Shaping a minibinder against the ribosomal silencing factor RsfS

The binder covers a surface of RsfS, here from Planctomycetota, made of strands bordered by loops and helices. Much of it is aromatic or aliphatic, with an aspartate on one strand. The binder is a 94-residue miniprotein that meets this surface mainly through its first two helices.

Target sequence: MVEKQVMDNKEFAFEAAKIAAGLNCTDVKVVDLRGKSPATEFFVIATSTSARQSRTVADDIDDFAEEAGHARYGRAGYDIGRWILLDYVDVVVHVFDAESRDYYQLESLWGDAKEYAVAE

Starting binder: SKEKAKKSVEYYLALFEAAKEKGILDFAADALIYLLEFLDDHIDDFDDDEIDEIVDIAYDFLDYVRDKASKNIQEEIKKLVNDIIISARERRRR

Structure prediction before any mutation:
């Protein structure tokens, strides 16, 4: 494993999404914000079935991110587990419980952005 | 770095503003809490003017939700704002 290599942001976002889908998250998407927001390039959004699952998904994504050269810059909402945010600067991962996902509809904030469904 | 921290704040602000615009005040408050927690953790990456701007946004939101959001979430935001003010003062004394 080459520690000097940093995984491409798009590839990292898709791999994070695959981890969430592989842990039985639903409605998993990658959203391409390039040209739409100066703040980040991609976000990943996934729906979990429980706070425990959300925390496990977040932990597994963060473990992968470290191996991929993407150090975590921030984490919020982990203890409550209704909306967990993992901030890797150019990629941000959101794991919601079902109620919060449906109510907030985060991806609608950038309705013009290209979306990719993952693990249909 | 200061550039990365400013990008993160911009993203958190975008979440906050969009939730507020949609009238989803509980999530707007949560986004603001996430922003304030981030700012406190990264206080050294921001100058006083940048800190004051975010604090003003928080005070404006508290005024906006005074009769709309739960007292518990308003008190949590107030506590975080106070923590940030204290952190900024401690930084200046170093």
């Amino acid at each position: 494993m080459v520690e000097k290599q940093v995984m491409d942001n798009k590839e990292f976002a898709f791999e994070a999404a695959k981890i969430a889908a592989g842990l039985n998250c639903t409605d998993v998407k990658v959203v391409d914000l390039r040209g739409k927001s100066p703040a980040t390039e991609f976000f990943v959004i996934a729906t979990s079935t429980s706070a425990r699952q959300s925390r496990t998904v977040a932990d597994d994504i963060d473990d992968f991110a470290e191996e991929a050269g993407h150090a975590r810059y921030g984490r919020a909402g982990y203890d409550i587990g209704r909306w967990i945010l993992l901030d890797y600067v150019d990629v941000v991962v959101h794991v919601f419980d079902a109620e919060s996902r449906d109510y907030y509809q985060l991806e609608s904030l950038w309705g013009d952005a290209k979306e990719y469904a993952v693990a249909e | 770095s200061k550039e990365k921290a400013k990008k993160s704040v911009e993203y958190y602000l975008a979440l906050f503003e969009a939730a507020k615009e949609k009238g989803i005040l509980d999530f707007a408050a949560d986004a603001l809490i996430y922003l304030l927690e981030f700012l406190d953790d990264h206080i050294d990456d921001f100058d006083d003017d940048e800190i004051d701007e975010i604090v003003d946004i928080a005070y404006d939101f508290l005024d906006y939700v005074r009769d709309k959001a739960s007292k518990n979430i308003q008190e949590e935001i107030k506590k975080l704002v106070n923590d940030i003010i204290i952190s900024a003062r401690e930084r200046r004394r170093r």

All structures and binding outcomes here are computational estimates, and none has been measured. Each step is compared with the baseline, the best design so far. Substitutions are always in the binder, and target residues are labelled as such.

The first step, A18->I in helix 1, leaves predicted affinity about the same. Alanine already touches target L109, and isoleucine also reaches target W110. The extra nonpolar contact brings no clear benefit, so A18 stays.

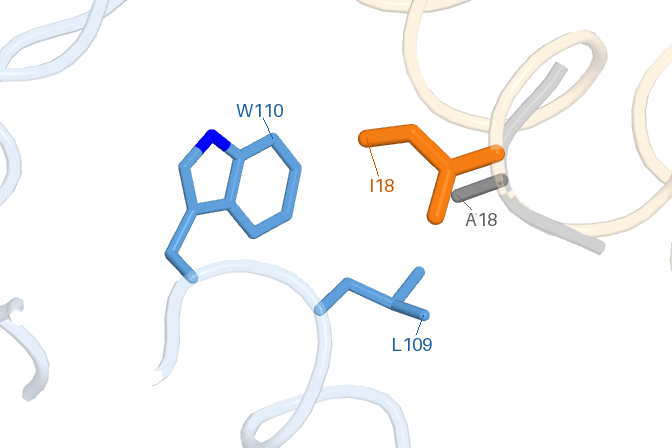
A18->I beside target L109 and W110, with the old side chain in gray, the new one in orange and target residues in blue. The close-ups each come from a single predicted structure, whose polar contacts are dashed; only those that persist from model to model count as bonds in the text.

L15->Y, also in helix 1, is predicted to impair binding. Leucine sits among target W83, L106 and W110. Tyrosine adds target F43 and L109 and hydrogen-bonds to target H94, but the backbone hydrogen bond to target Y104 disappears. Binder Y11 also loses its hold on H94, and binder K7 its salt bridge to target D90. The larger ring may gain contacts at its neighbors' expense, and leucine is kept.

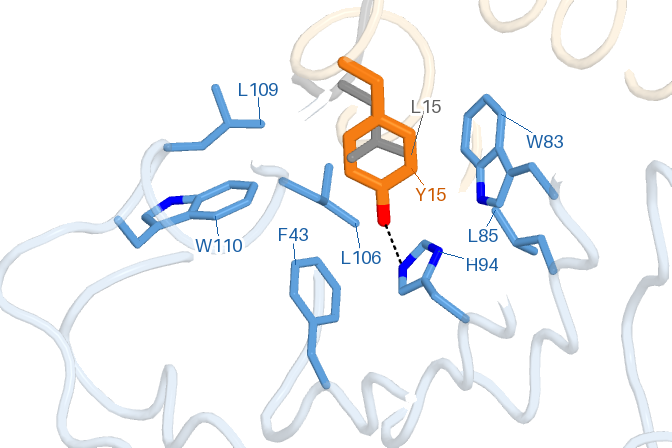
L15->Y with target F43, W83, H94, L106, L109 and W110.

With S8->Q, the design is expected to be a much weaker binder. Serine, in helix 1, lies against target Y73 and hydrogen-bonds to target D87. Glutamine keeps a bond to D87 but leaves Y73, and contacts shift elsewhere in both helices. A longer side chain may not fit here without displacing the binder. S8 remains.

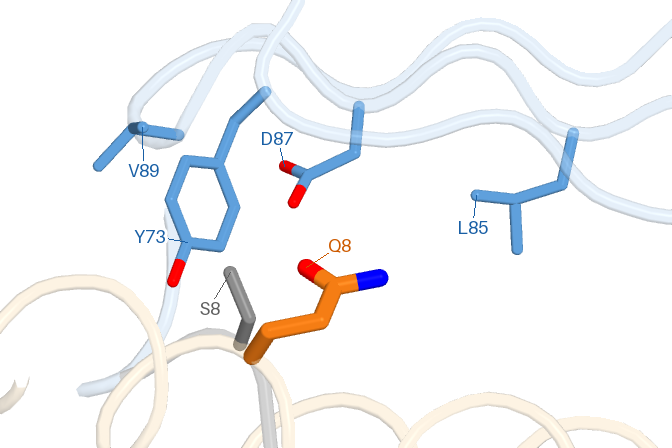
S8->Q near target Y73, L85, D87 and V89.

The combination A5->L + Y11->R + Y34->F ranks lower. Position 5 still touches target Y73 but loses its backbone hydrogen bond there. Arginine at 11 gives up target H94 and W110 for a salt bridge to target D87 and contact with target V89. In helix 2, phenylalanine keeps the nonpolar contacts of Y34 but has no hydroxyl to bond with the backbone of target W83. The cost cannot be assigned to any one substitution, and all are dropped.

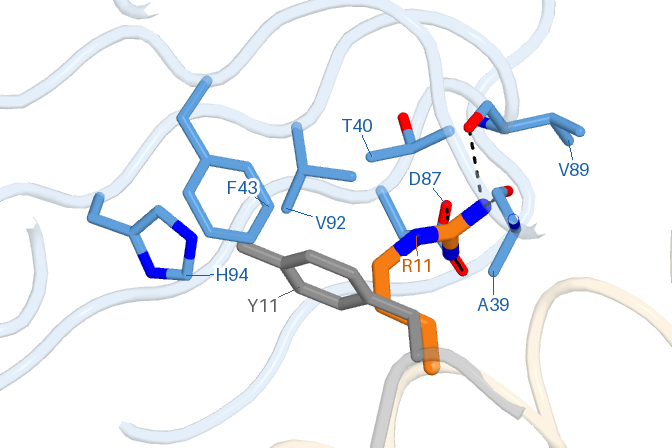
Y11->R among target A39, T40, D87, V89, V92 and H94.

I24->F is predicted to be harmless, though no improvement. From the loop between the helices, either side chain rests on target Y103 and Y104. An aromatic ring finds no new partner, and the baseline is unchanged.

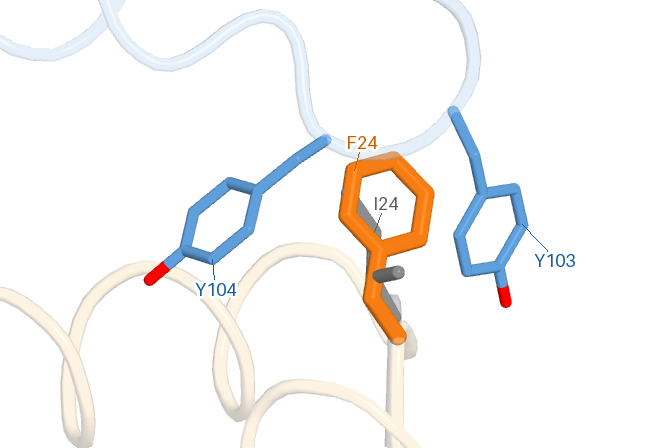
I24->F next to target Y103 and Y104.

E10->L is predicted to improve binding. Both residues touch target A39 from helix 1, and binder A31 loses contact with target W83, so the contacts offer little explanation. Leucine may simply suit the nonpolar alanine better than a charged group does. L10 enters the baseline.

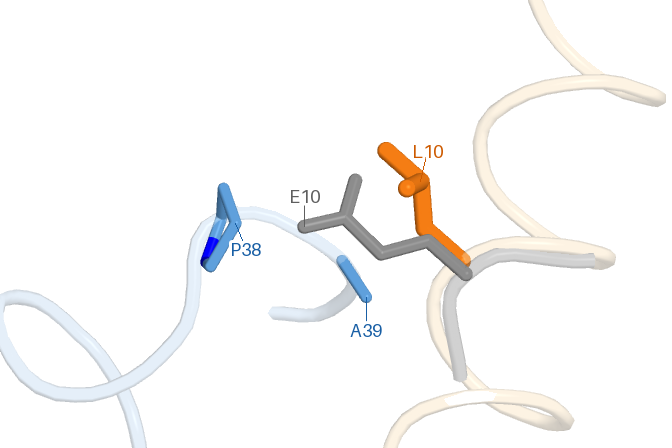
E10->L beside target P38 and A39.

After A19->G, the design ranks about level. In this baseline, neither residue at this helix 1 position touches the target consistently, although binder L15 slips away from target W110 in the variant. Alanine, generally the better helix former, stays.

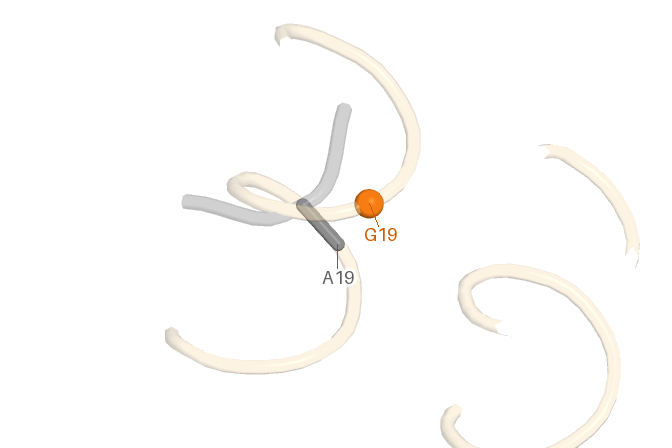
A19->G, with no target residue near enough to be drawn.

Y12->R raises predicted affinity. Tyrosine lies against target L85, whereas arginine reaches from helix 1 to form a salt bridge with target D87. Binder S8 also gains contact with target Y73, and binder L10 with target P38. Pairing a positive charge with the aspartate is the likely benefit, and R12 is carried forward.

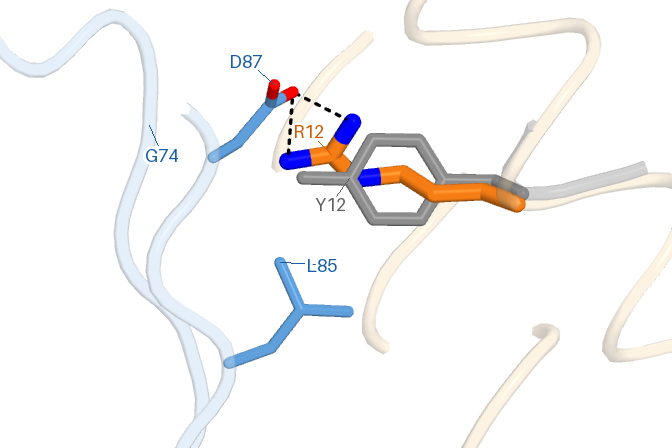
Y12->R near target G74, L85 and D87.

S8->R is predicted to be very harmful. Like serine, arginine touches target Y73, and it forms a salt bridge to target D87 and hydrogen bonds to the backbone of target A39 and V89. However, binder L10 loses target P38 and A39, and binder R12 no longer nestles against D87. As with glutamine, a long side chain seems to disturb the fit around it, so serine stays.

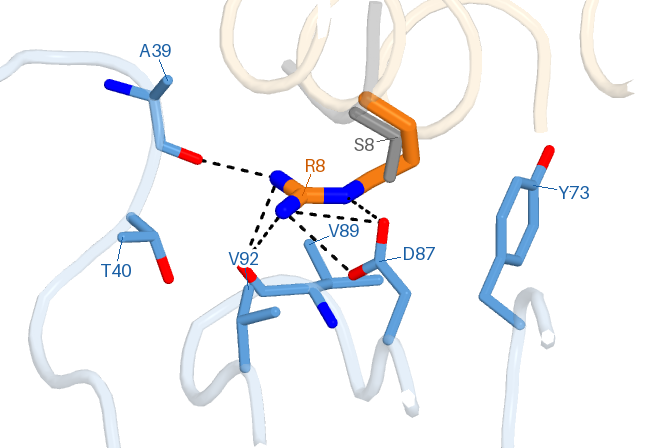
S8->R among target A39, T40, Y73, D87, V89 and V92.

The reversal L10->E makes little difference to predicted binding. Glutamate keeps target A39 and loses target P38. Leucine's earlier advantage does not reappear with R12 present, which suggests that it depends on context. The baseline retains L10.

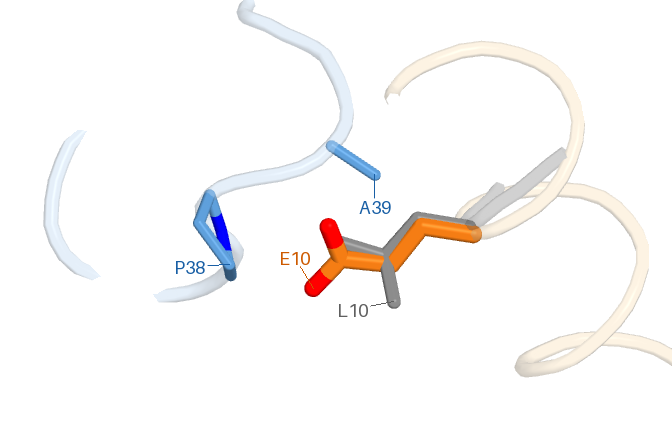
L10->E alongside target P38 and A39.

Y11->V is predicted to be roughly neutral. Tyrosine spans target A39, T40, V92, H94 and W110 and hydrogen-bonds to H94. Of these, valine keeps only A39 and T40, while adding target F43. Binder L10 loses its contacts, but binder A14 now meets target W110 and binder L15 meets F43, perhaps compensating for the missing ring. Y11 is kept.

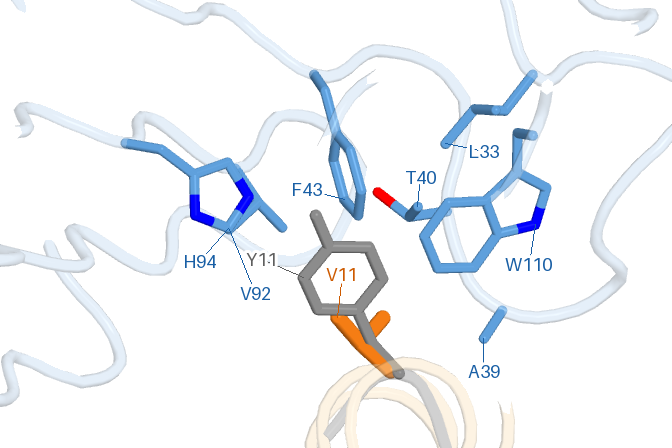
Y11->V with target A39, T40, F43, V92, H94 and W110.

With Y11->F, predicted affinity is far lower. Lacking the hydroxyl, the ring leaves target H94 and W110 for target L85 and D87, while binder L15 loses target W83 and binder I24 loses target Y103. The missing hydrogen bond alone cannot explain this, since valine lacks it too. More plausibly, an unanchored ring settles awkwardly beside the charged D87. The substitution is discarded.

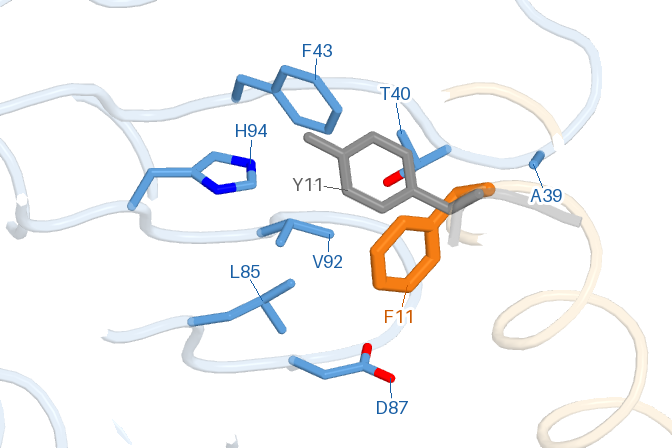
Y11->F with target A39, T40, L85, D87, V92 and H94.

R12->H + F27->L + F38->V ranks much lower. Histidine touches target L85 and gives up the salt bridge to target D87. In helix 2, the smaller residues keep their partners: target W83 and Y104 for position 27, and target Y73 for position 38. Binder S1 and A5 lose contacts with Y73. The lost charge pair is a plausible cause, but this step does not isolate it, and the baseline stands.

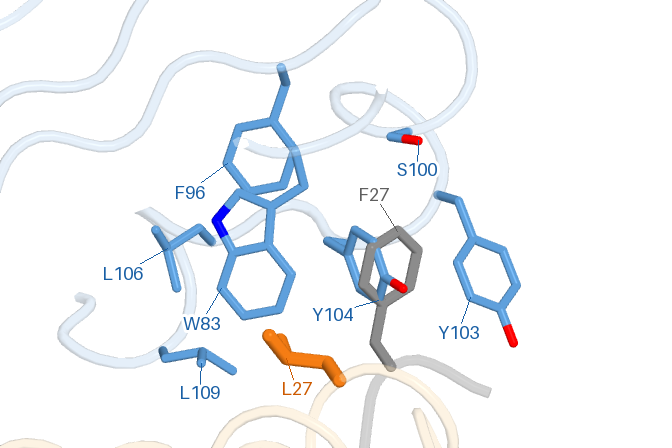
F27->L near target W83, Y103, Y104, L106 and L109.

Y34->W is predicted to impair binding severely. Tyrosine fits against target A76, G77, W83 and L85 and hydrogen-bonds to the W83 backbone. With tryptophan, no reliable bound arrangement emerges, so its contacts cannot be interpreted. The bulkier ring may not fit so close to the target's backbone. Y34 stays.

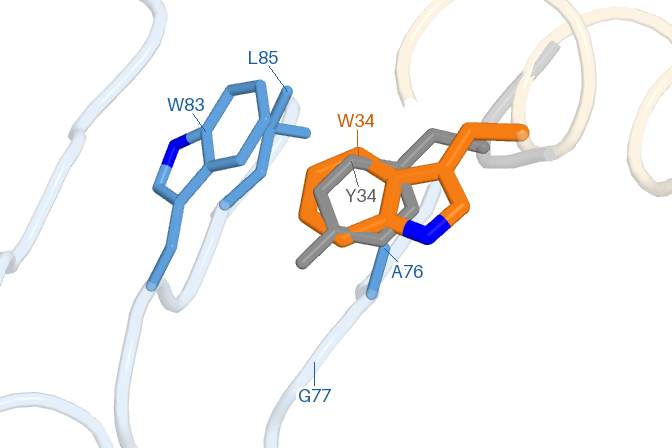
Y34->W with target A76, G77, W83 and L85.

A5->Y + Y11->I + A14->E is expected to give a stronger binder. Tyrosine at 5 touches target Y73, without the former backbone hydrogen bond. Isoleucine at 11 leaves target H94 and W110 and sits against target A39, T40, V89 and V92, while binder L15 gains target F43 and H94. Alanine at 14 only grazes W110, whereas glutamate hydrogen-bonds to target S37 and rests on target P38. Together these helix 1 changes appear to outweigh other losses, including the salt bridge from binder K7 to target D90. All join the baseline, though none can be credited alone.

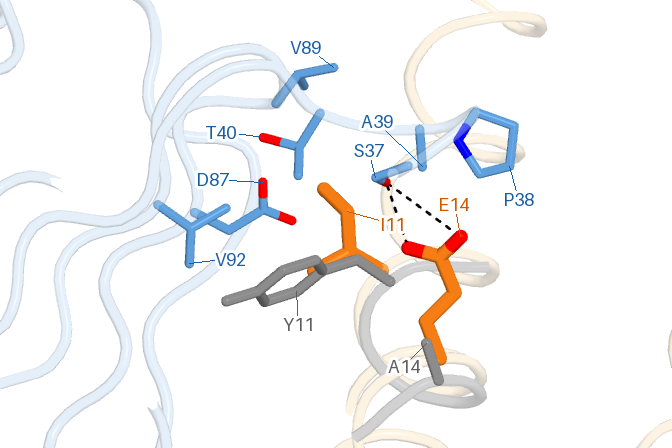
Y11->I + A14->E among target S37, P38, A39, T40, V89 and V92.

K22->E leaves the ranking essentially unchanged. Either side chain touches target L109 from helix 1, presumably through its carbon stem, so the sign of the charge seems unimportant. K22 is retained.

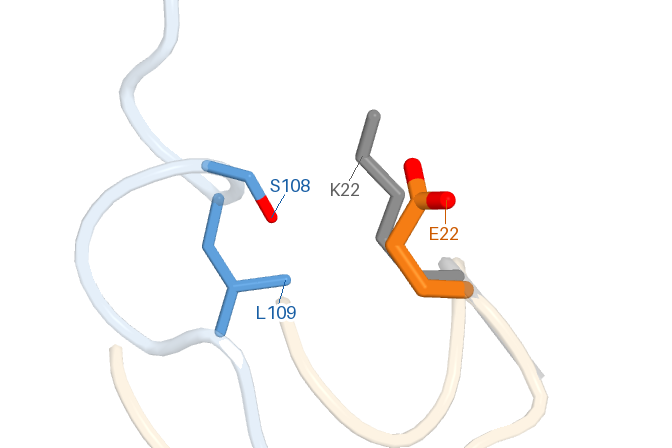
K22->E beside target S108 and L109.

F27->R makes predicted affinity much lower. Phenylalanine lies in a hydrophobic cluster of target W83, Y104, L106 and L109. Arginine touches only target Y103 and Y104, and binder L15 loses target W110 while gaining L106. A charged side chain probably cannot replace the ring in these nonpolar surroundings, so F27 stays.

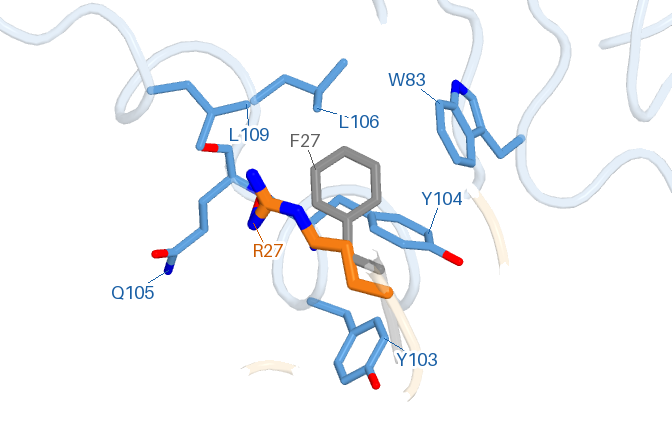
F27->R with target W83, Y103, Y104, L106 and L109.

The best design overall carries A5->Y + E10->L + Y11->I + Y12->R + A14->E. It is expected to be a much stronger binder than the starting design, and its interface is modelled with confidence.

Final binder: SKEKYKKSVLIRLELFEAAKEKGILDFAADALIYLLEFLDDHIDDFDDDEIDEIVDIAYDFLDYVRDKASKNIQEEIKKLVNDIIISARERRRR

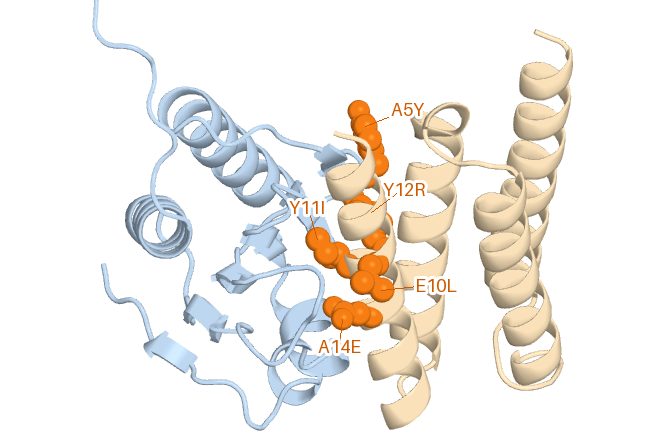
The final complex, with the target in pale blue, the binder in pale orange and side chains that differ from the start as orange spheres.

On this target, the predictions favor a nonpolar core around target W83, supplied by leucine at binder position 15, phenylalanine at 27 and tyrosine at 34, whose hydroxyl can reach the target's backbone. At target D87, they favor a small serine at binder position 8 and a salt bridge from arginine at 12. Binder position 11 accepts a hydrogen-bonded tyrosine or a branched aliphatic residue. Isoleucine there is favored as a set with tyrosine at 5, against target Y73, and glutamate at 14, against target S37. Binder positions 18, 19, 22 and 24 tolerate the substitutions tried, and leucine at 10 helps only in some contexts.

The predictions disfavor long side chains at binder position 8, phenylalanine at 11, tyrosine at 15, arginine at 27 and tryptophan at 34. Added contacts are a poor guide when they cost neighboring residues their own.